# Side-chain edits in a minibinder against a HEAT repeat protein

The target was a HEAT repeat domain-containing protein from Methanocorpusculum. Its binding site ran across several neighboring helices, where exposed aromatic and aliphatic side chains lay among lysines and arginines. Nothing was measured at the bench: all structures and outcomes described here were computed predictions.

Target sequence: MDIAPLLSRLTDADLKLRHEAVEQLATLARNDPDPVVPEIIAALKEADLNVRWYLGRALIRIGPSAIPFLVAASEEETDMAVQKYYGAVFAAFGEESIPTLVGMFASENPTTRGMAAAALEKIGEPSLPSLLKAAKSPNGTVKLCAVLTLAKFQIYDY

Starting binder, 85 residues: SDEIEIDEEMTDDDKKIKRLLNKKPSILDKIRMLAFVDPKEALKLFKEELKKAEKKLKKDPGDKKAQRDVKYTKVQIKALEDYLQ

Computed backbone of the complex, before any changes:
Amino acid sequence: MDIAPLLSRLTDADLKLRHEAVEQLATLARNDPDPVVPEIIAALKEADLNVRWYLGRALIRIGPSAIPFLVAASEEETDMAVQKYYGAVFAAFGEESIPTLVGMFASENPTTRGMAAAALEKIGEPSLPSLLKAAKSPNGTVKLCAVLTLAKFQIYDY
Amino acid sequence: SDEIEIDEEMTDDDKKIKRLLNKKPSILDKIRMLAFVDPKEALKLFKEELKKAEKKLKKDPGDKKAQRDVKYTKVQIKALEDYLQ
């Protein structure tokens, strides 16, 4: 399945055609996730800012089934500008992302850890039980990430 | 690196993403993000920012932003010191 025609529509002068392409990308990915979701993510990584924006929206429209693919992509990503888009998608999934994001505090990739912290901050108060647990972790990296994040909620006792 | 264009057909989810992606980080946010990559340099910079916030608070003890910045920064410093031991 070739997504290139849909990708080219994301720059159409007609905004409605851009939105239709986003929905068609999400539908293709839901029907055939293993090849299509990674292809959308690869295009997002290489895209200019506006196309990247529409590809982020496509990932949100796919739904939480995109989470495993986003985890894999984030672990290989060192560009915080790209990680920011992954974080926005995770945050849009809300509470369904929280266990995954807290688990990513253990990542060897520091930009993944930073992205996870930012996404948990955006999700807001639903993140707090998992962050409080992580602040007591015997893993020093997980503990640090959780404490740095809890301070954004002005929570200092744990 | 620039702000994302707004288009008129945005859904509520699109607006959430736009808000997240366009947020301009504070100096303390930037240092916190540095802490994930270079905790020693972040610790140094947090100590510098603590001194600035304490000076503001001494000048105006009712400055609520300075009060929050002092509390926030002290916690980040403690966490980084514990991590780096």

The binder's N-terminal loop and first helix covered the area around target Trp53. Its second and fourth helices met another patch, around target Leu148 and Lys152. Each design made a single edit to the best design so far and was compared with it.

## The N-terminal loop and first helix

Lys18Val, in the binder's first helix, was strongly favored by the calculation. Both lysine and valine rested against target Trp53, so the edit kept the same partner while replacing a long, charged side chain with a short, nonpolar one. Valine may have suited the indole ring better because it could sit there without bringing a charge or a flexible chain along. Elsewhere, binder Glu9 gained contact with target Leu15, while binder Leu20 and Arg32 lost contact with target Ala88 and Leu148, respectively. This became the best design so far, and Val18 was carried forward.

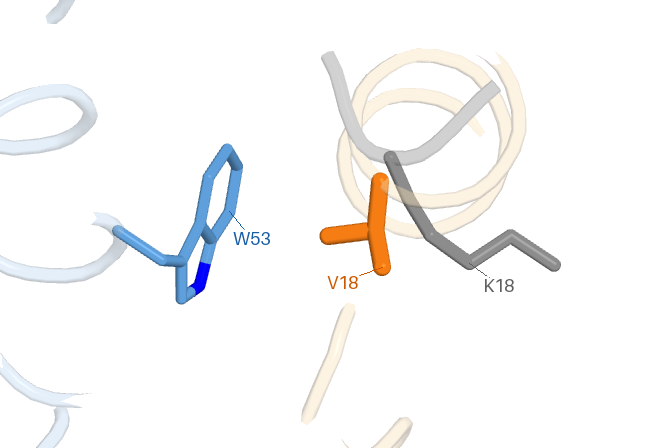
Lys18Val beside target Trp53, with the old side chain in gray, the new one in orange and the target residue in blue. These views use one predicted model apiece and draw its polar contacts as dashes; a bond that most other predictions lack is treated as absent in the text.

Glu9Ile, in the binder's loop, left predicted binding about the same. Isoleucine lay against target Leu15, Lys16 and His19, as glutamate had, which suggested that the negative charge was dispensable even beside a lysine. Farther off, binder Arg32 came close to the similarly charged target Lys152. The edit was not kept.

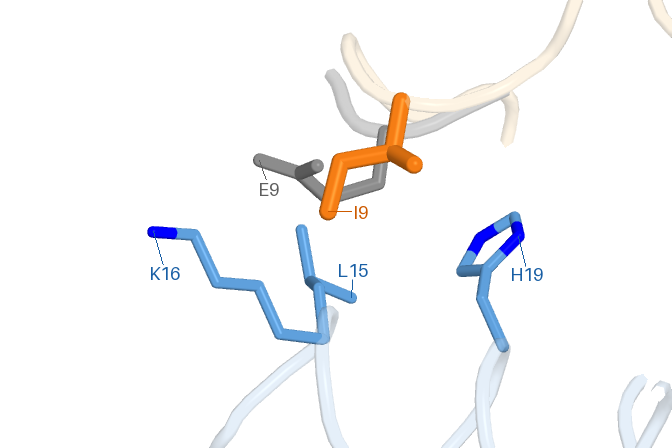
Glu9Ile with target Leu15, Lys16 and His19.

Glu9Met, at the same position, was neither favored nor disfavored. The flexible, unbranched methionine also met target Leu15, Lys16 and His19, apparently offering no more than glutamate did. Glu9 stayed.

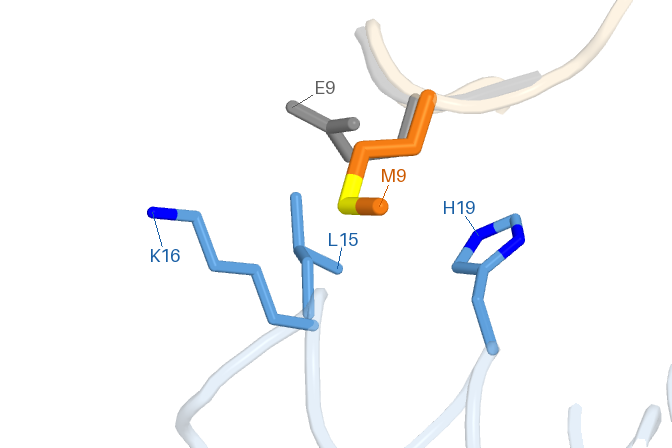
Glu9Met next to target Leu15, Lys16 and His19.

With Val18Leu, in the first helix, computed binding went down sharply. Leucine still touched target Trp53, so the contacts alone did not explain the loss. Since valine outperformed both lysine and leucine, being nonpolar was evidently not enough, and the space beside the ring may have suited only a compact side chain. Val18 was retained.

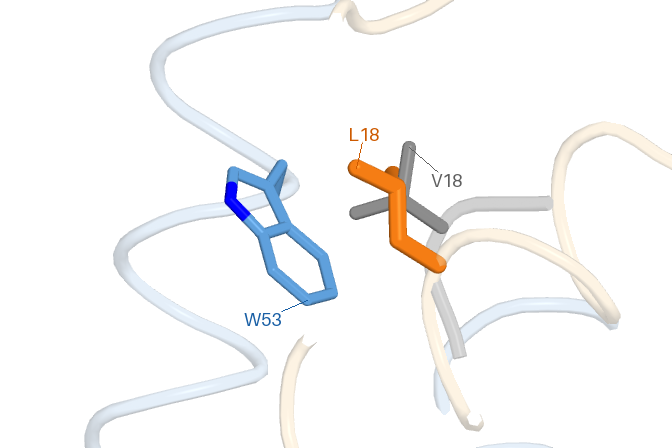
Val18Leu against target Trp53.

Asp14Met, a turn earlier in that helix, was expected to reduce affinity. Aspartate had contacted target Trp53 and formed a salt bridge with target Arg57, whereas methionine only grazed Arg57 and Ile60. Binder Met10 also lost contact with target Trp53, and binder Asp7 lost its hydrogen bond to target Tyr54. Asp7 took up a salt bridge with Arg57, and binder Ile17 reached target Ala88 and Ala92, but these gains apparently could not replace an acid placed directly beside the arginine. The edit was dropped.

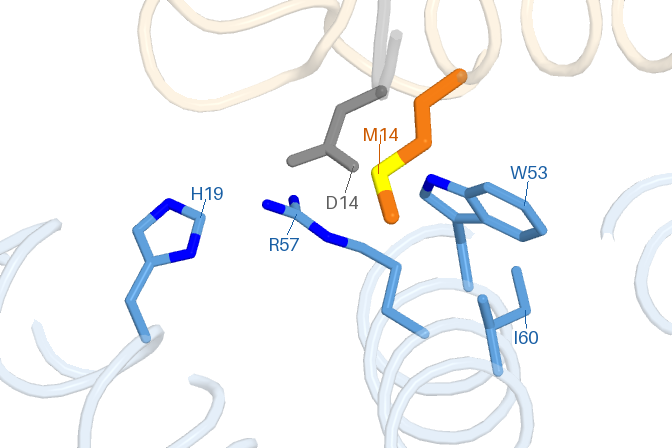
Asp14Met among target His19, Trp53, Arg57 and Ile60.

The calculation disfavored Ile4Trp, near the start of the binder's loop. Isoleucine had nestled among target Leu49, Trp53 and Tyr85; tryptophan kept the aromatic partners but lost Leu49. The backbone hydrogen bond between binder Glu5 and target Asn50 disappeared, as did the contacts of binder Leu21 with Trp53 and Tyr85, although binder Arg32 regained target Leu148. The large ring probably disturbed the fit of its neighbors, and Ile4 remained.

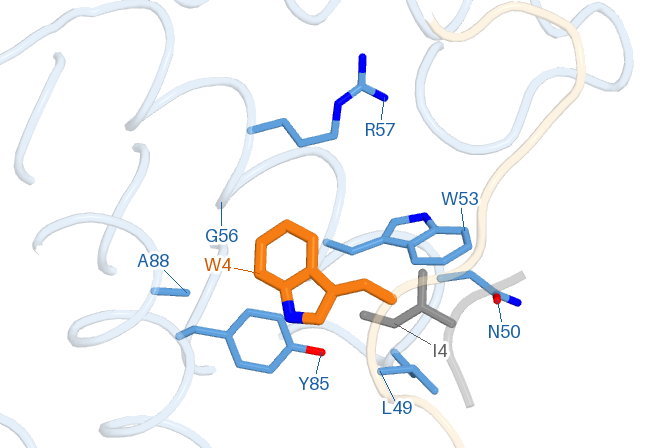
Ile4Trp with nearby target residues including Leu49, Asn50, Trp53 and Tyr85.

Glu9Tyr made no appreciable difference to computed binding and was set aside. The ring met target Leu15, Lys16 and His19, just as glutamate had. Acidic, aliphatic and aromatic side chains had all fared alike, so this loop position seemed to touch the target without being selective.

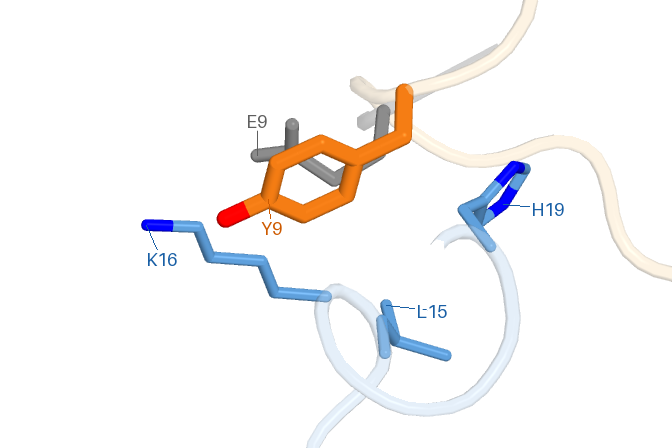
Glu9Tyr alongside target Leu15, Lys16 and His19.

Ile4Tyr lowered predicted affinity. Tyrosine preserved the contacts with target Leu49, Trp53 and Tyr85 and even added a hydrogen bond to Tyr85, but binder Glu5 again lost its backbone hydrogen bond to target Asn50. Both aromatic replacements shared that loss, suggesting that a ring here kept the adjoining loop from seating as it did with isoleucine. The best design so far kept Ile4.

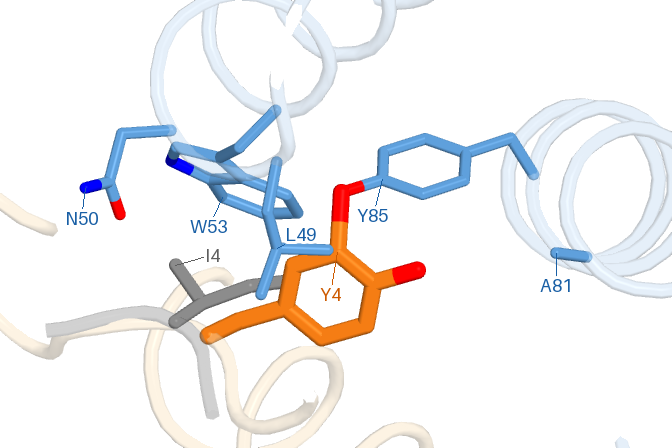
Ile4Tyr among target Leu49, Asn50, Trp53, Ala81 and Tyr85.

Glu3Arg, a charge reversal in the binder's loop, was expected to leave affinity essentially unchanged. Either side chain only brushed target Leu49 and Asn50, neither of which offered a charged partner. The edit was not carried forward.

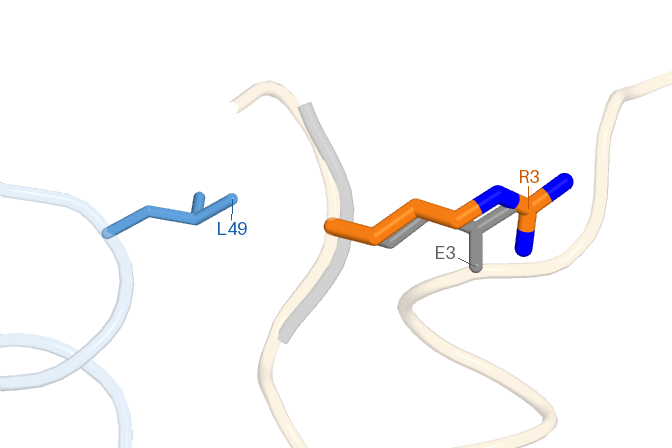
Glu3Arg near target Leu49.

Computed binding also held steady with Glu3Ala. Alanine had the same marginal contact with target Leu49 and Asn50 as glutamate. Since neither reversing the charge nor trimming the side chain mattered, this position probably contributed little, and Glu3 was left in place.

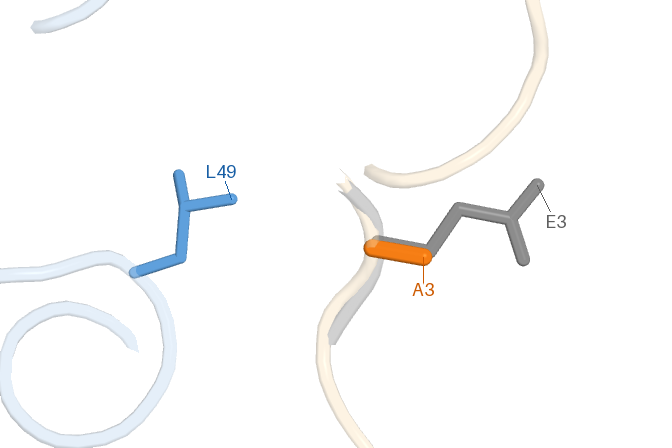
Glu3Ala beside target Leu49.

## The two flanks of the interface

Tyr83Phe, in the binder's fourth helix, came out about even with the best design so far. Both rings lay against target Gly140 and Leu144, so the hydroxyl appeared unnecessary on this nonpolar surface. The design did not test whether the ring itself was needed. Tyr83 stayed.

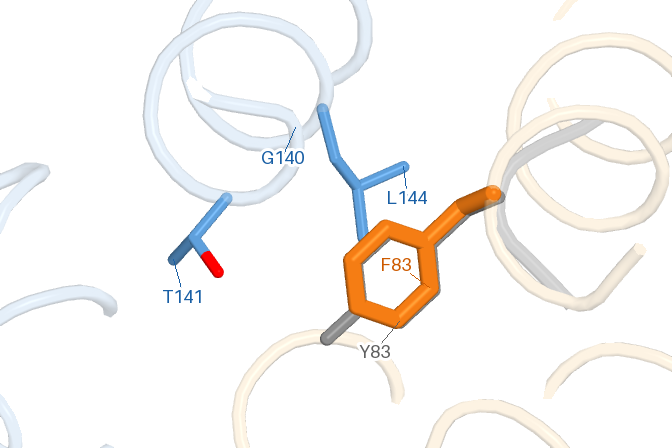
Tyr83Phe with target Gly140, Thr141 and Leu144.

Asp7Trp, in the loop on the opposite flank, was expected to reduce affinity greatly. Aspartate had touched target Leu15 and His19 and made hydrogen bonds to His19 and Tyr54. Tryptophan lay against target Leu15 and Arg18 with neither bond, and binder Glu9 lost contact with His19 as well. A small carboxylate can accept hydrogen bonds in a way an indole cannot, so the edit likely removed a polar anchor of the loop. It was discarded.

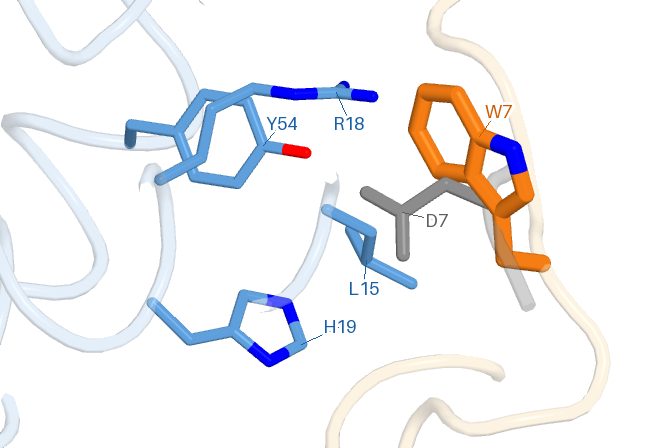
Asp7Trp among target Leu15, Arg18, His19 and Tyr54.

## The second helix

Computed binding went up with Arg32Phe, in the binder's second helix. Arginine had formed a salt bridge with target Glu121 while lying against target Lys152. Phenylalanine gave up the bridge and settled against target Leu148, Thr149 and Lys152. The ring plausibly covered the leucine and the nonpolar parts of its neighbors, and removing a positive charge beside Lys152 may also have helped. This became the best design so far, carrying both Val18 and Phe32 forward.

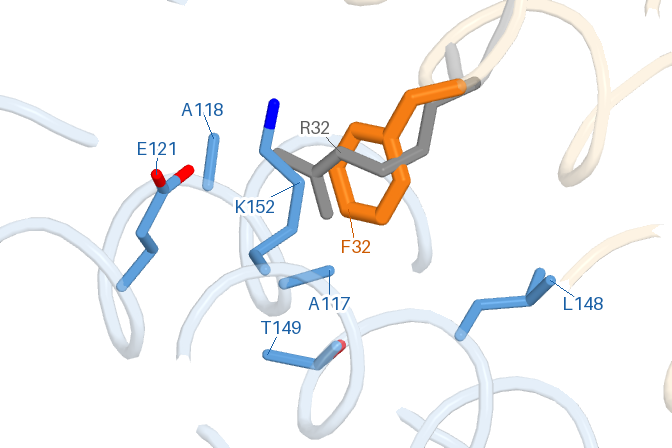
Arg32Phe with surrounding target residues including Glu121, Leu148, Thr149 and Lys152.

## The rim and outer surface

Glu8Ile, in the binder's loop, had no clear effect on predicted affinity. Like glutamate, isoleucine only skimmed target Leu15, presumably too lightly for its nonpolar surface to count. The edit was not adopted.

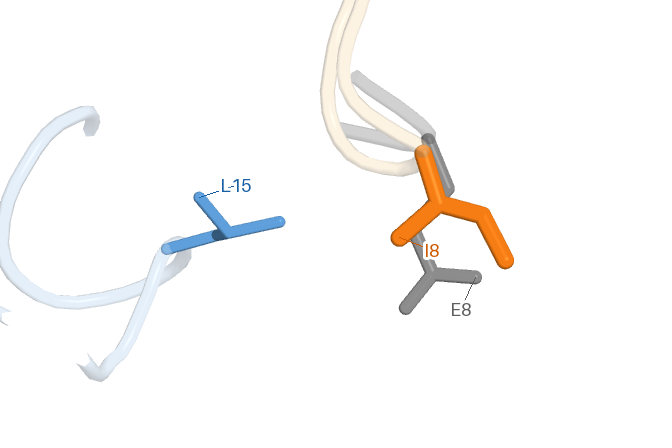
Glu8Ile near target Leu15.

The calculation was indifferent to Val75Trp, in the fourth helix. Valine had contacted target Tyr156. Tryptophan kept that partner, extended to target Val147, Ala151, Asp157 and Tyr158, and made a hydrogen bond to the backbone of Val147. The contacts did not explain why this broader footprint brought no gain. Val75 was retained.

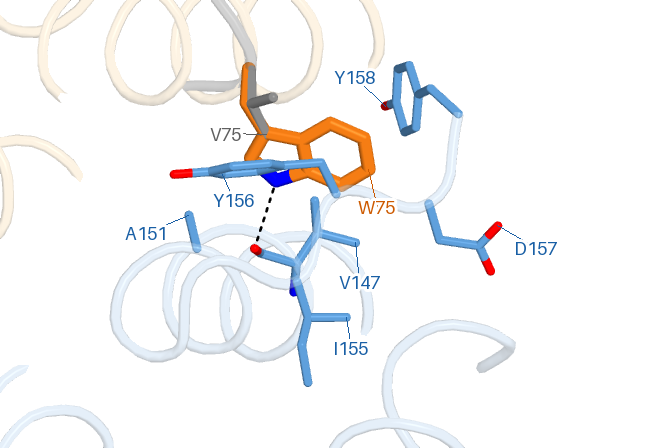
Val75Trp with target Val147, Ala151 and the stretch from Ile155 to Tyr158.

Lys56Ile, in the third helix, left computed binding roughly where it was. Neither side chain made lasting contact with the target, consistent with a position outside the interface. Binder Glu8 made firmer contact with target Leu15 in this model, to no evident benefit, and the edit was not kept.

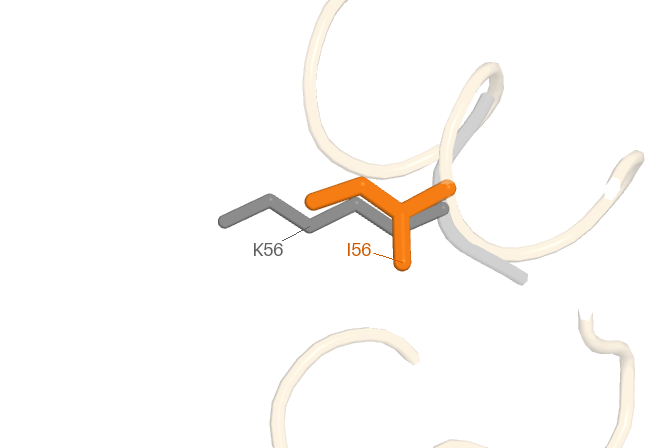
Lys56Ile, with no target residue close enough to be drawn.

Leu20Lys, in the first helix, was expected neither to enhance nor to reduce affinity. Leucine had made glancing contact with target Lys84, and the new lysine made equally faint contact with target Lys122. The position was probably too loosely engaged for the added charge to matter. Leu20 remained.

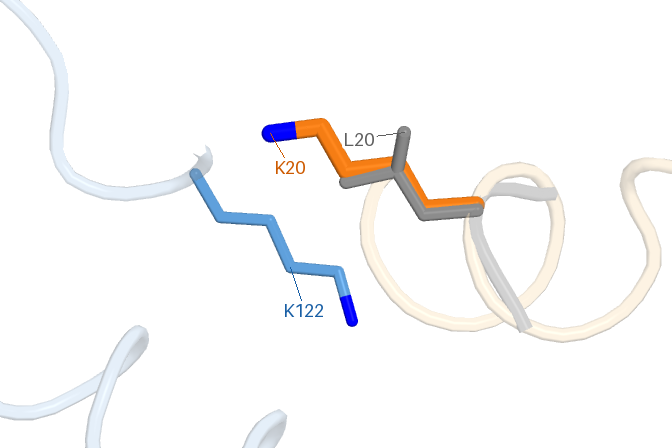
Leu20Lys near target Lys122.

## The interface as a whole

The best design overall combined Lys18Val and Arg32Phe. The calculation favored it by a wide margin over the starting binder, and its interface was predicted with confidence.

Final binder sequence: SDEIEIDEEMTDDDKKIVRLLNKKPSILDKIFMLAFVDPKEALKLFKEELKKAEKKLKKDPGDKKAQRDVKYTKVQIKALEDYLQ

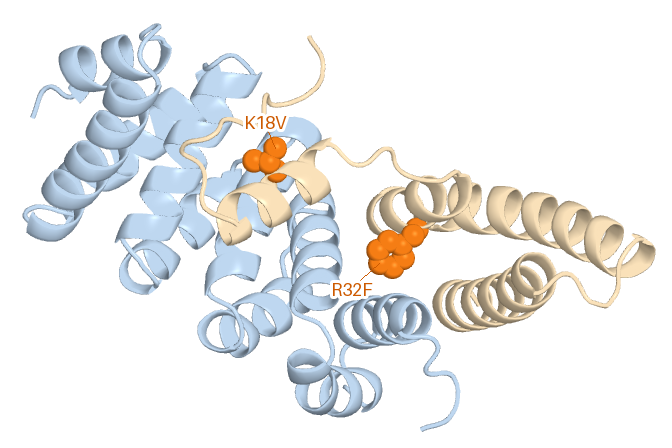
The whole final complex, with the target in pale blue, the binder in pale orange and the side chains that differ from the start as orange spheres.

Around target Trp53, the predictions favored compact, branched nonpolar side chains at binder positions 4 and 18, namely isoleucine and valine. They also favored aspartates with specific partners: binder Asp7 with target His19 and Tyr54, and binder Asp14 with target Arg57. Binder Met10, Ile17 and Leu21 completed the cover over Trp53 but were not varied.

Around target Leu148 and Lys152, the predictions favored phenylalanine over arginine at binder position 32, even at the cost of a salt bridge. Binder Asp29, Met33, Phe36, Tyr72, Gln76 and Leu80 also engaged this half of the site, though no edit tested their importance. Binder positions 3, 8, 9, 20, 56, 75 and 83 tolerated the replacements tried without gaining from them.

The changes to avoid, according to the predictions, were large aromatic rings at binder position 4, longer side chains such as leucine or lysine at 18, and bulky nonpolar replacements for the aspartates at 7 and 14. Overall, they favored side chains matched in size and chemistry to their partners over those that simply added hydrophobic surface.